Designing a minibinder against an unannotated freshwater protein

Our target is an unannotated protein from a freshwater metagenome, or possibly one domain of it.

Here is the target's sequence: MTMLPKTPTEEFEAELNRVLTRLRSMSIEKLSSVDQVFKELSTALLQCSASLGDQAPVALPDIQPRAYVDVITVLAQDLKNAAIDETQLVAGTSALAVARRALP

And here is the 84-residue minibinder we start from: MSASFRKERLKILLAFIQGLSKISEPNDKMSEKEFEKKMQGLFDAFKKAIKKLPEEDDEMDEEAVESMLRFMKTLFKSFIKRFQ

Folding the sequences together gives this model.
């Protein structure tokens, strides 16, 4: 059985939901242990949005583990709003997949 | 979406994220009401800044602002709920 191919937006949302679900299941202590995964993901999502405006890389401030889910959600929503074509969403989806595989 | 609009939007978004992170820091004595007030203040500042951003009759820029504000309102409610 073959389902219809997911659109780039659907693939992005599917990966986003997998990452957020895993992060939501973590205690604050466990979230602190995945700070590098968070930093790499949030930086990648921000860079996808920034590249649309030909901007230099922008550093995120230090983010408390309690806010990881919210920051990822905001950055993902921003990228969806900013994307003009599938290229940005595919890059964002790839970053999410990398993060999903790196999370415990 | 214009390059100028994207650049300024990202600056505003980063400021909001920084504020969100600061409010999320452990603050042993912050009441639920104080937390909600700080979050409302942060959202109001974001709303004010982002609404000023569309410079021309760019329907896409205005639509993007409205979409983001709608999303942020939902995030605000969810964030308040989790603080409890």
């Amino acid at each position: 059985m073959t389902m219809l191919p997911k659109t780039p937006t659907e693939e992005f949302e599917a990966e986003l939901n997998r990452v957020l679900t895993r992060l939501r299941s973590m205690s604050i202590e466990k979230l602190s242990s995945v700070d590098q995964v968070f930093k790499e993901l949030s930086t990648a999502l921000l860079q996808c949005s920034a590249s649309l405006g030909d901007q230099a890389p922008v550093a995120l401030p230090d983010i408390q583990p309690r806010a990881y889910v919210d920051v990822i959600t905001v950055l993902a929503q921003d990228l969806k709003n900013a994307a003009i074509d599938e290229t940005q969403l595919v890059a964002g989806t790839s970053a999410l997949a990398v993060a999903r595989r790196a999370l415990p | 979406m214009s390059a100028s609009f994207r650049k300024e939007r990202l600056k505003i978004l980063l400021a909001f994220i920084q504020g969100l992170s600061k409010i999320s820091e452990p603050n042993d004595k912050m009441s639920e009401k104080e937390f909600e007030k700080k979050m409302q203040g942060l959202f109001d500042a974001f709303k004010k800044a982002i609404k000023k951003l569309p410079e021309e009759d760019d329907e896409m820029d205005e639509e993007a602002v409205e979409s983001m504000l709608r999303f942020m309102k939902t995030l605000f409610k969810s964030f308040i709920k989790r603080f409890q």

All the structures and binding effects you will meet here are computed, and none has been measured.

We begin with M68R, and binding is predicted to worsen. In the starting design, Met68, in the binder's third helix, rests against the target's Asp78. You might expect arginine to pair well with that acid, but the complex can no longer be modelled with confidence, so we cannot say what goes wrong. We keep the methionine.

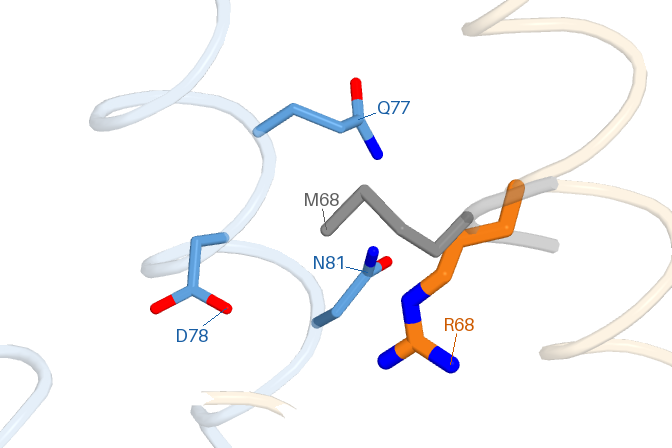
M68R near the target's Gln77, Asp78 and Asn81, with the old side chain in gray, the new one in orange and target residues in blue. The close-ups each come from a single predicted structure, whose polar contacts are dashed; the text goes by what most predictions agree on, which may be fewer bonds.

The candidate with K7E is predicted to bind about as well as the starting design. Lys7, in the binder's first helix, only grazes the target's Gln55, and glutamate finds no lasting partner. The binder's Arg6 also leaves the target's Ile84. Reversing the charge seems to matter little when neither side chain is really engaged, and we set this mutation aside.

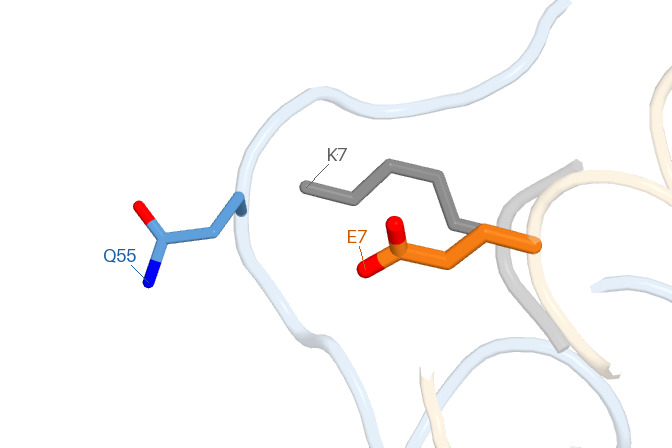
K7E beside the target's Gln55.

At the same position, K7N appears highly beneficial to predicted binding. The short, neutral asparagine hydrogen-bonds to Gln55 and lies against Val58, both in a target loop, and the whole binder shifts. Its Ala3 now meets the target's Gly53 and Gln55, and its Arg6 hydrogen-bonds to Ser49. In exchange, the binder's Arg6 leaves Ile84, its Leu10 leaves Ala50, and its Arg9 gives up a salt bridge to Asp78. My reading is that a compact polar side chain fits this loop and favors a better seating of the helix. This is now the best design so far.

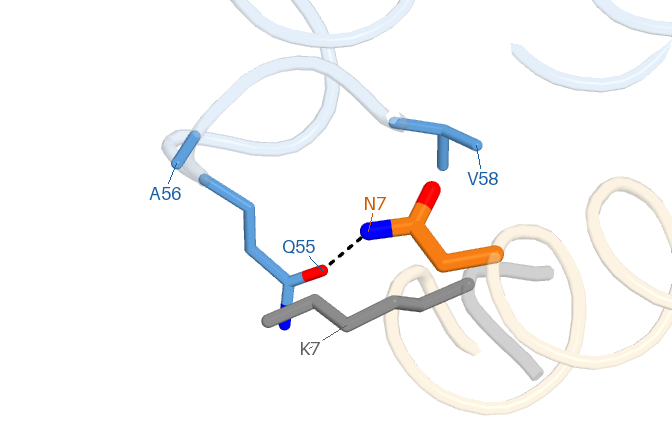
K7N with the target's Gln55, Ala56 and Val58, the old binder superimposed on the new pose.

Next comes S21Y, which underperforms the best design so far in the predictions. Ser21, further along the binder's first helix, sits against the target's Gln64 and Arg66. Tyrosine hydrogen-bonds to both of these and to Asp70, and touches Ala67 too. But look at the binder's third helix: Phe79 loses the target's Arg66 and Ala67, and Leu75 loses Val74. The ring probably makes its contacts by crowding out its neighbors, so serine stays.

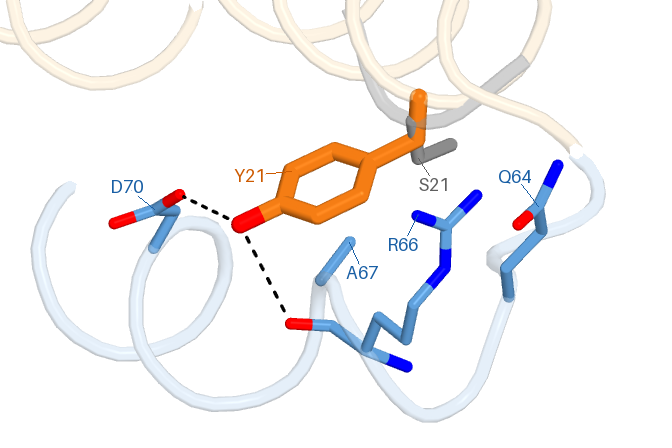
S21Y among the target's Gln64, Arg66, Ala67 and Asp70.

With Q18N, predicted binding holds. The binder's Gln18 hydrogen-bonds to the backbone of the target's Asp62, whereas asparagine, one carbon shorter, just brushes Pro61, Asp62 and Ile63. Elsewhere, the binder's Leu14 picks up the target's Leu60, and its Phe79 loses Ala67. The hydrogen bond seems dispensable, but with nothing gained overall we keep glutamine.

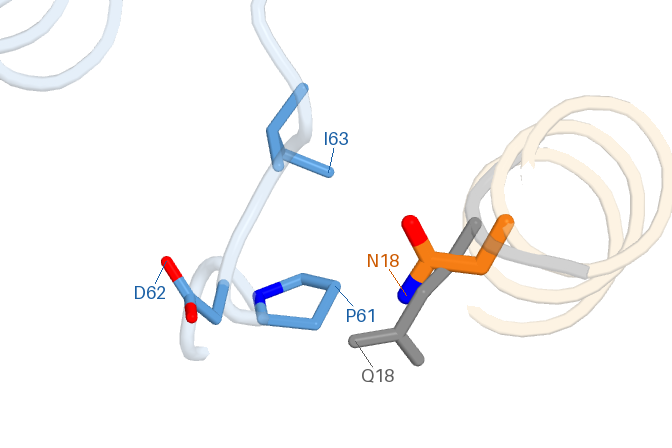
Q18N beside the target's Pro61, Asp62 and Ile63.

The S67G candidate is also predicted to be comparable to the best design so far. Position 67 lies in the binder's third helix, and neither serine nor glycine stays in touch with the target. Glycine can loosen a helix, but no cost shows up here. We leave the serine in place.

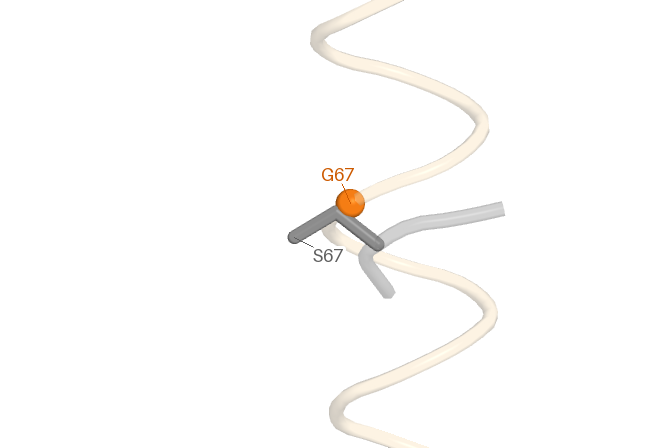
S67G, with no target residue near enough to draw.

R6W appears detrimental to predicted binding. In the binder's first helix, Arg6 hydrogen-bonds to the target's Ser49, forms a salt bridge with Asp78, and lies along Asn81 and Ala82. Tryptophan retains only Asn81. The binder's Ser24 gains a backbone hydrogen bond to the target's Arg66, but that does not make up the difference. This largely polar patch probably suits a flexible, charged side chain better than a rigid ring, and arginine stays.

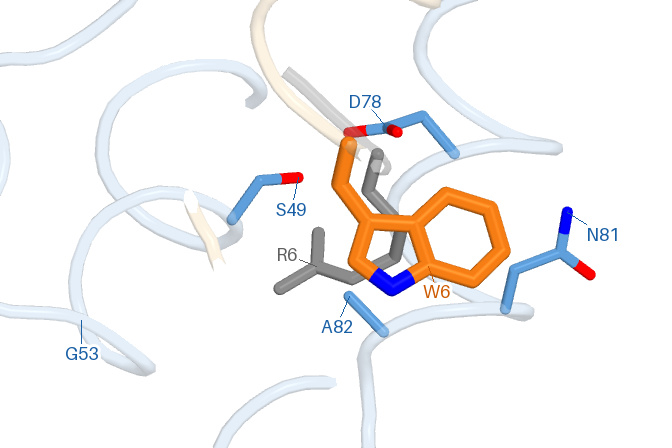
R6W with the target's Ser49, Gly53, Asp78, Asn81 and Ala82.

Now take I17Q, which is predicted to fall far short of the best design so far. Ile17, in the binder's first helix, presses against Asp70, Val71 and Val74 on a target helix. With glutamine, no reliable binding arrangement emerges. The likely reason is that a polar amide is poorly accommodated against those valines, where isoleucine offers a matching hydrophobic surface. We keep isoleucine.

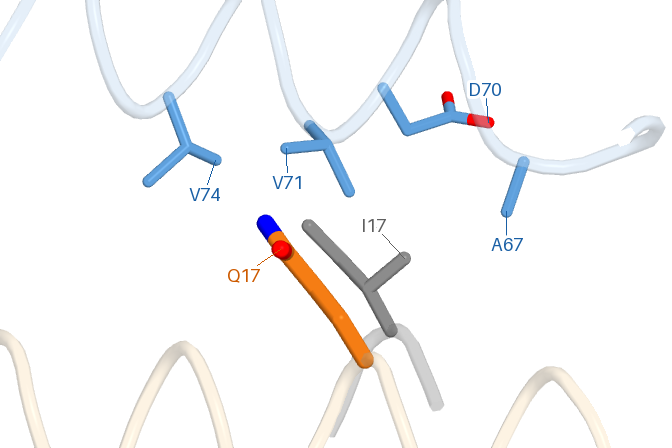
I17Q laid onto the earlier design's pose, with the target's Ala67, Asp70, Val71 and Val74.

Binding is expected to weaken with L75W. Leu75, in the binder's third helix, touches the target's Val74, and tryptophan keeps that contact while reaching Asp70 as well. However, the binder's Phe71 loses Val74, and its Arg82 loses both the target's Val69 and a hydrogen bond to the backbone of Arg66. The larger side chain may be pushing the helix out of place, so we stay with leucine.

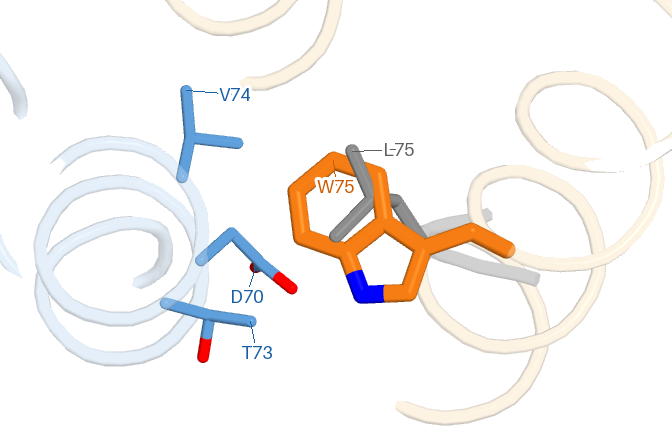
L75W against the target's Asp70, Thr73 and Val74.

The binder with N7H comes out level with the best design so far in predicted binding. Histidine lies against the target's Gln55 and Val58, as the binder's Asn7 does, but without the hydrogen bond. That refines our picture of position 7: fitting against the loop may matter more than that particular bond. Asparagine is carried forward.

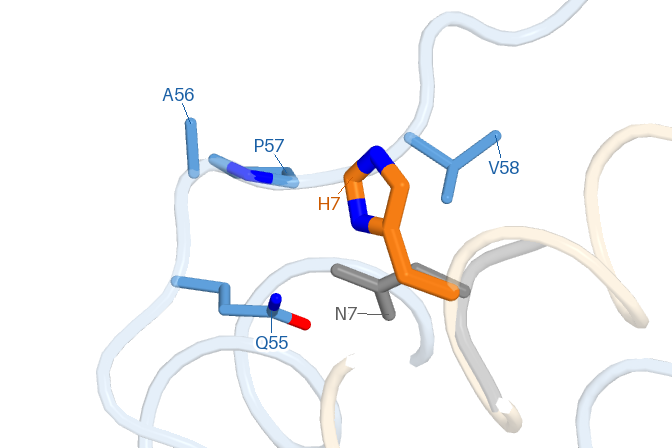
N7H with the target's Gln55, Ala56, Pro57 and Val58.

L75F appears harmful to predicted binding. Phenylalanine trades leucine's contact with the target's Val74 for one with Asp70. Further off, the binder's Arg6 loses its bonds to the target's Ser49 and Asp78, and its Glu25 stops resting on Gln64. Both aromatic replacements have now done worse, which suggests that this site prefers leucine's smaller, aliphatic shape. Leucine stays.

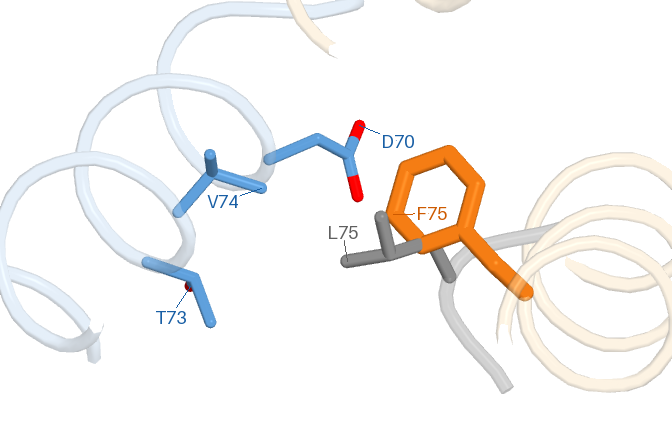
L75F against the target's Asp70, Thr73 and Val74.

Then we have L14V, predicted to underperform the best design so far by a wide margin. Leu14, in the binder's first helix, reaches the target's Pro61, Val71 and Leu75. Valine instead meets Leu46, Val58 and Leu60, and the binder moves. Its Ala3 and Arg6 lose the contacts that arrived with K7N, while its Arg6 returns to the target's Ile84 and its Arg9 to Asp78, much as at the start. Valine is hydrophobic too, but it seems too short to hold the better pose. We keep leucine.

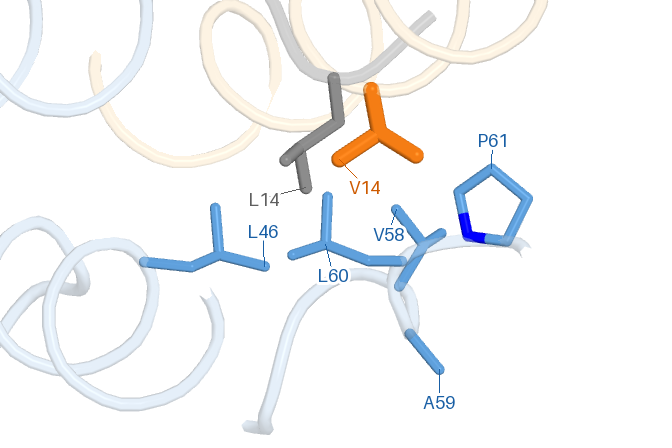
L14V with the target's Leu46, Val58, Ala59, Leu60 and Pro61, the old binder superimposed on the new pose.

With Q18R, predicted binding drops sharply. Arginine rests on the target's Pro61 and lacks glutamine's hydrogen bond to the Asp62 backbone. Again the binder slides toward its starting arrangement: its Arg9 and Leu13 meet the target's Asp78 and its Leu10 meets Leu46, while its Ala3 leaves Gly53 and Gln55 and its Arg6 leaves Ser49. Asparagine lost the same bond at no cost, so I suspect arginine's length or charge disturbs the pose. Glutamine stays.

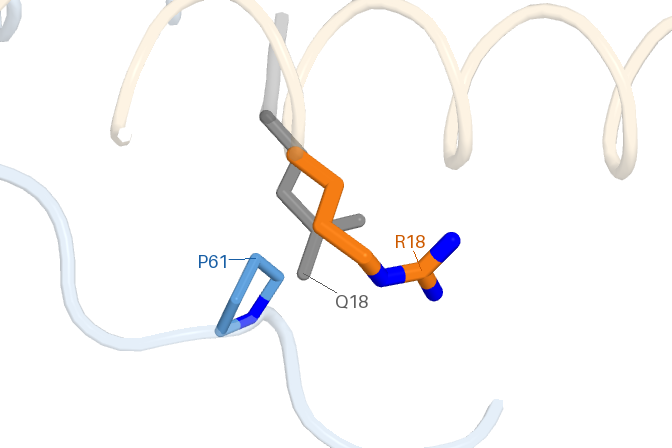
Q18R beside the target's Pro61, the old binder superimposed on the new pose.

The F83M candidate is predicted to bind more strongly than the best design so far. Phe83, near the end of the binder's third helix, touches the target's Ile28 and Arg66. Methionine keeps only Arg66, and the binder's Ser24 gains a backbone hydrogen bond to that same arginine. A flexible side chain may let the binder settle more comfortably here, though the contacts alone do not explain the gain. We carry F83M forward alongside K7N.

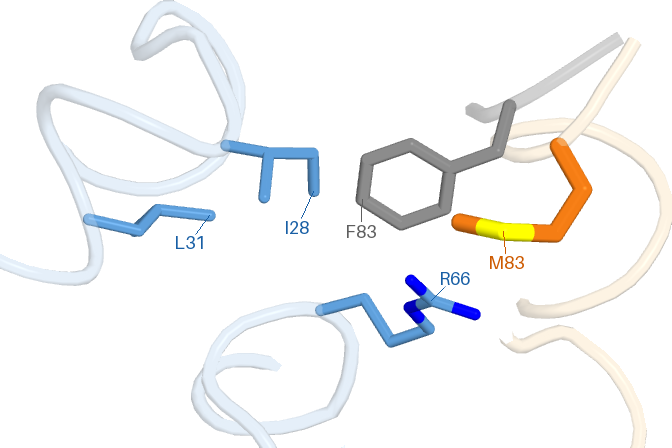
F83M with the target's Ile28, Leu31 and Arg66.

E25A appears inconsequential for predicted binding. Glu25, in a binder loop, hydrogen-bonds to the target's Gln64, while alanine merely skims Arg66. The backbone hydrogen bond from the binder's Ser24 to that arginine disappears, but its Ser21 and Ile23 form their own, and its Gln18 touches the target's Ile63. This edge of the interface seems able to swap one polar contact for another. We retain glutamate.

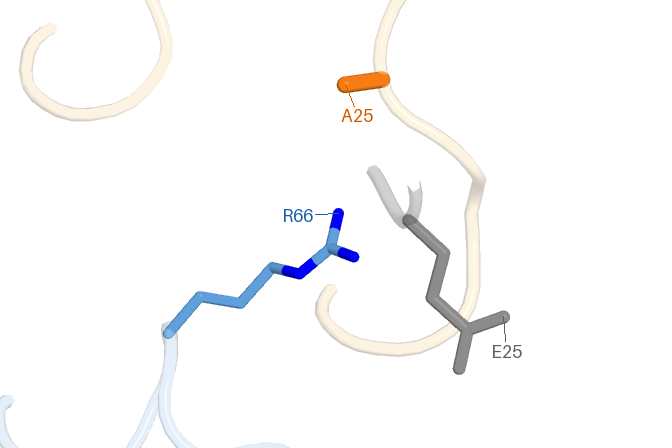
E25A near the target's Arg66, the old binder superimposed on the new pose.

We return to the binder's position 68 with M68I, which matches the best design so far in the predictions. In the present pose, neither methionine nor isoleucine has a persistent partner on the target. The binder's Phe71 loses the target's Thr73 without apparent cost. Remember that arginine was tried on the starting design, where this position did touch the target, so the two results are not directly comparable. Methionine stays.

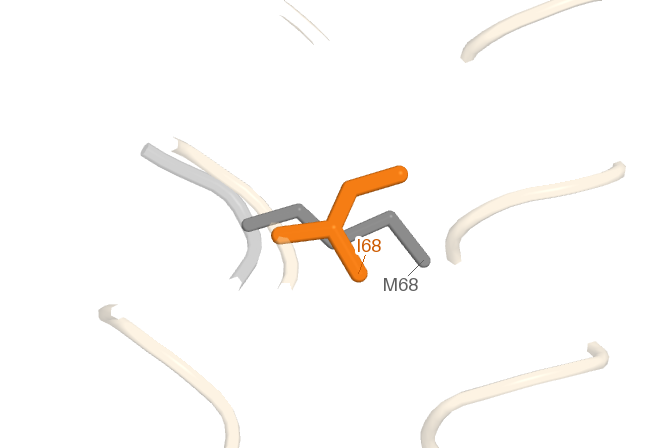
M68I, with no target residue near enough to draw.

Predicted binding worsens greatly with L14H. The binder's Leu14 sits against the target's Pro61 and Val71, and with histidine there the complex has no dependable model. A polar ring is probably a poor match for these nonpolar neighbors. Taken together with valine, this suggests the site needs both leucine's reach and its hydrophobicity, and we keep it.

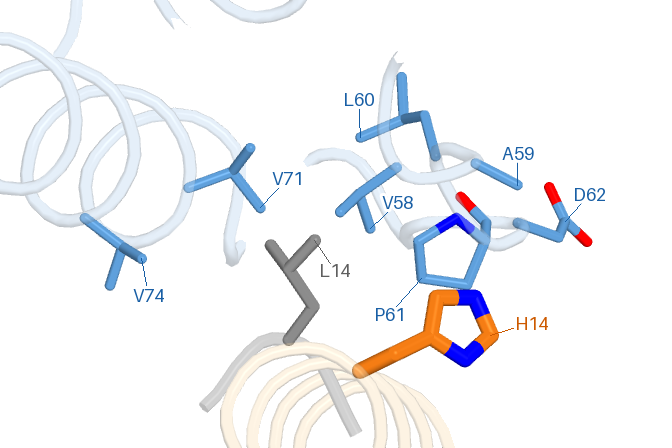
L14H laid onto the earlier design's pose, with the target's Val58, Ala59, Leu60, Pro61, Asp62, Val71 and Val74.

The binder with S78K is expected to bind comparably to the best design so far. Ser78, in its third helix, hardly reaches the target's Asp70, whereas lysine lies against it and forms a salt bridge. The binder's Leu75 trades the target's Thr73 for Asp70, its Phe71 loses Gln77, and its Ser24 loses the backbone bond to Arg66. Those losses may offset the new charge pair, so serine stays.

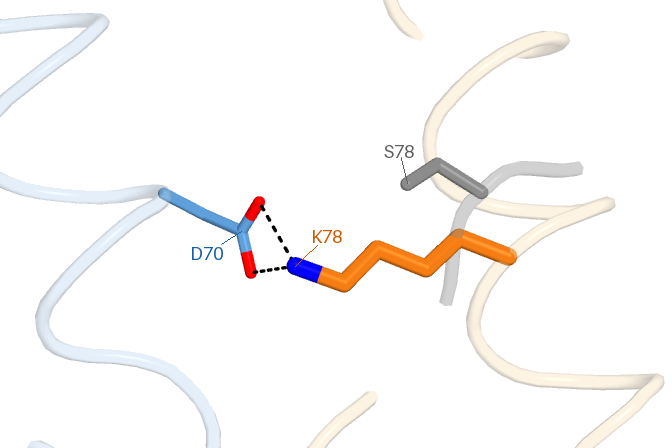
S78K beside the target's Asp70, the old binder superimposed on the new pose.

Q18F appears neutral for predicted binding. Phenylalanine gives up the hydrogen bond to the target's Asp62 backbone and rests on Pro61, while the binder's Leu14 gains the target's Leu60. Since this large ring is tolerated, bulk alone is unlikely to explain the earlier result with arginine; its charge or extended reach is more plausible. We keep glutamine.

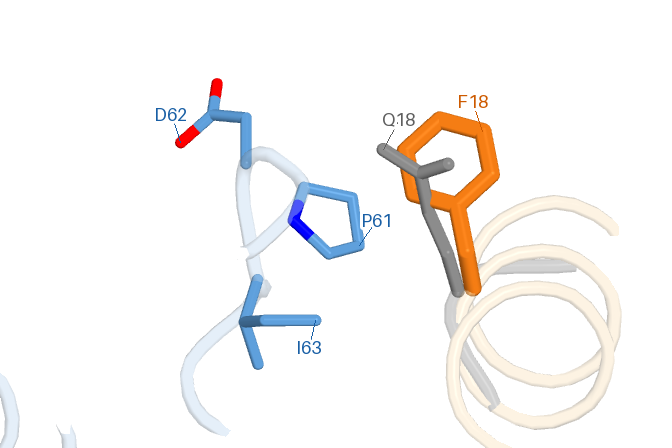
Q18F beside the target's Pro61, Asp62 and Ile63.

That leaves K7N+F83M as the best design overall, with a confidently modelled interface and far better predicted binding than the start.

Here is its sequence: MSASFRNERLKILLAFIQGLSKISEPNDKMSEKEFEKKMQGLFDAFKKAIKKLPEEDDEMDEEAVESMLRFMKTLFKSFIKRMQ

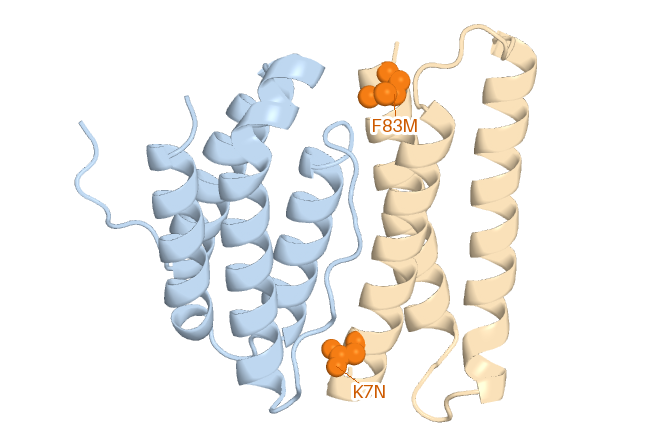
The final complex, with the target in pale blue, the binder in pale orange and the side chains that differ from the start as orange spheres.

So what does this target want from a binder? The predictions favor a hydrophobic center on the binder's first helix, with Leu14 against the target's Pro61 and Val71, and Ile17 against Val71 and Val74. The binder's Leu10 and Leu13 extend that surface, though neither was varied. Near the start of the helix, they favor asparagine or histidine at position 7, fitted against the target's Gln55 and Val58, and arginine over tryptophan at position 6, which ends up beside Asn81 and Ala82.

On the binder's third helix, the predictions favor leucine at 75, against the target's Thr73 and Val74, and methionine over phenylalanine at 83, beside Arg66. The binder's Phe71, Phe79 and Arg82, also never varied, complete this face, with Arg82 forming a salt bridge to the target's Asp70. Binder positions 25, 67 and 78 tolerate the mutations tried, as does 68 with isoleucine, and 18 accepts the neutral side chains tested.

The predictions argue against polar residues at binder positions 14 and 17, a shorter side chain at 14, aromatic rings at 21 and 75, and arginine at 18 or, in the starting design, at 68. Above all, they favor side chains that preserve the fit of both helices, since an extra hydrogen bond or salt bridge can come at the expense of the contacts around it.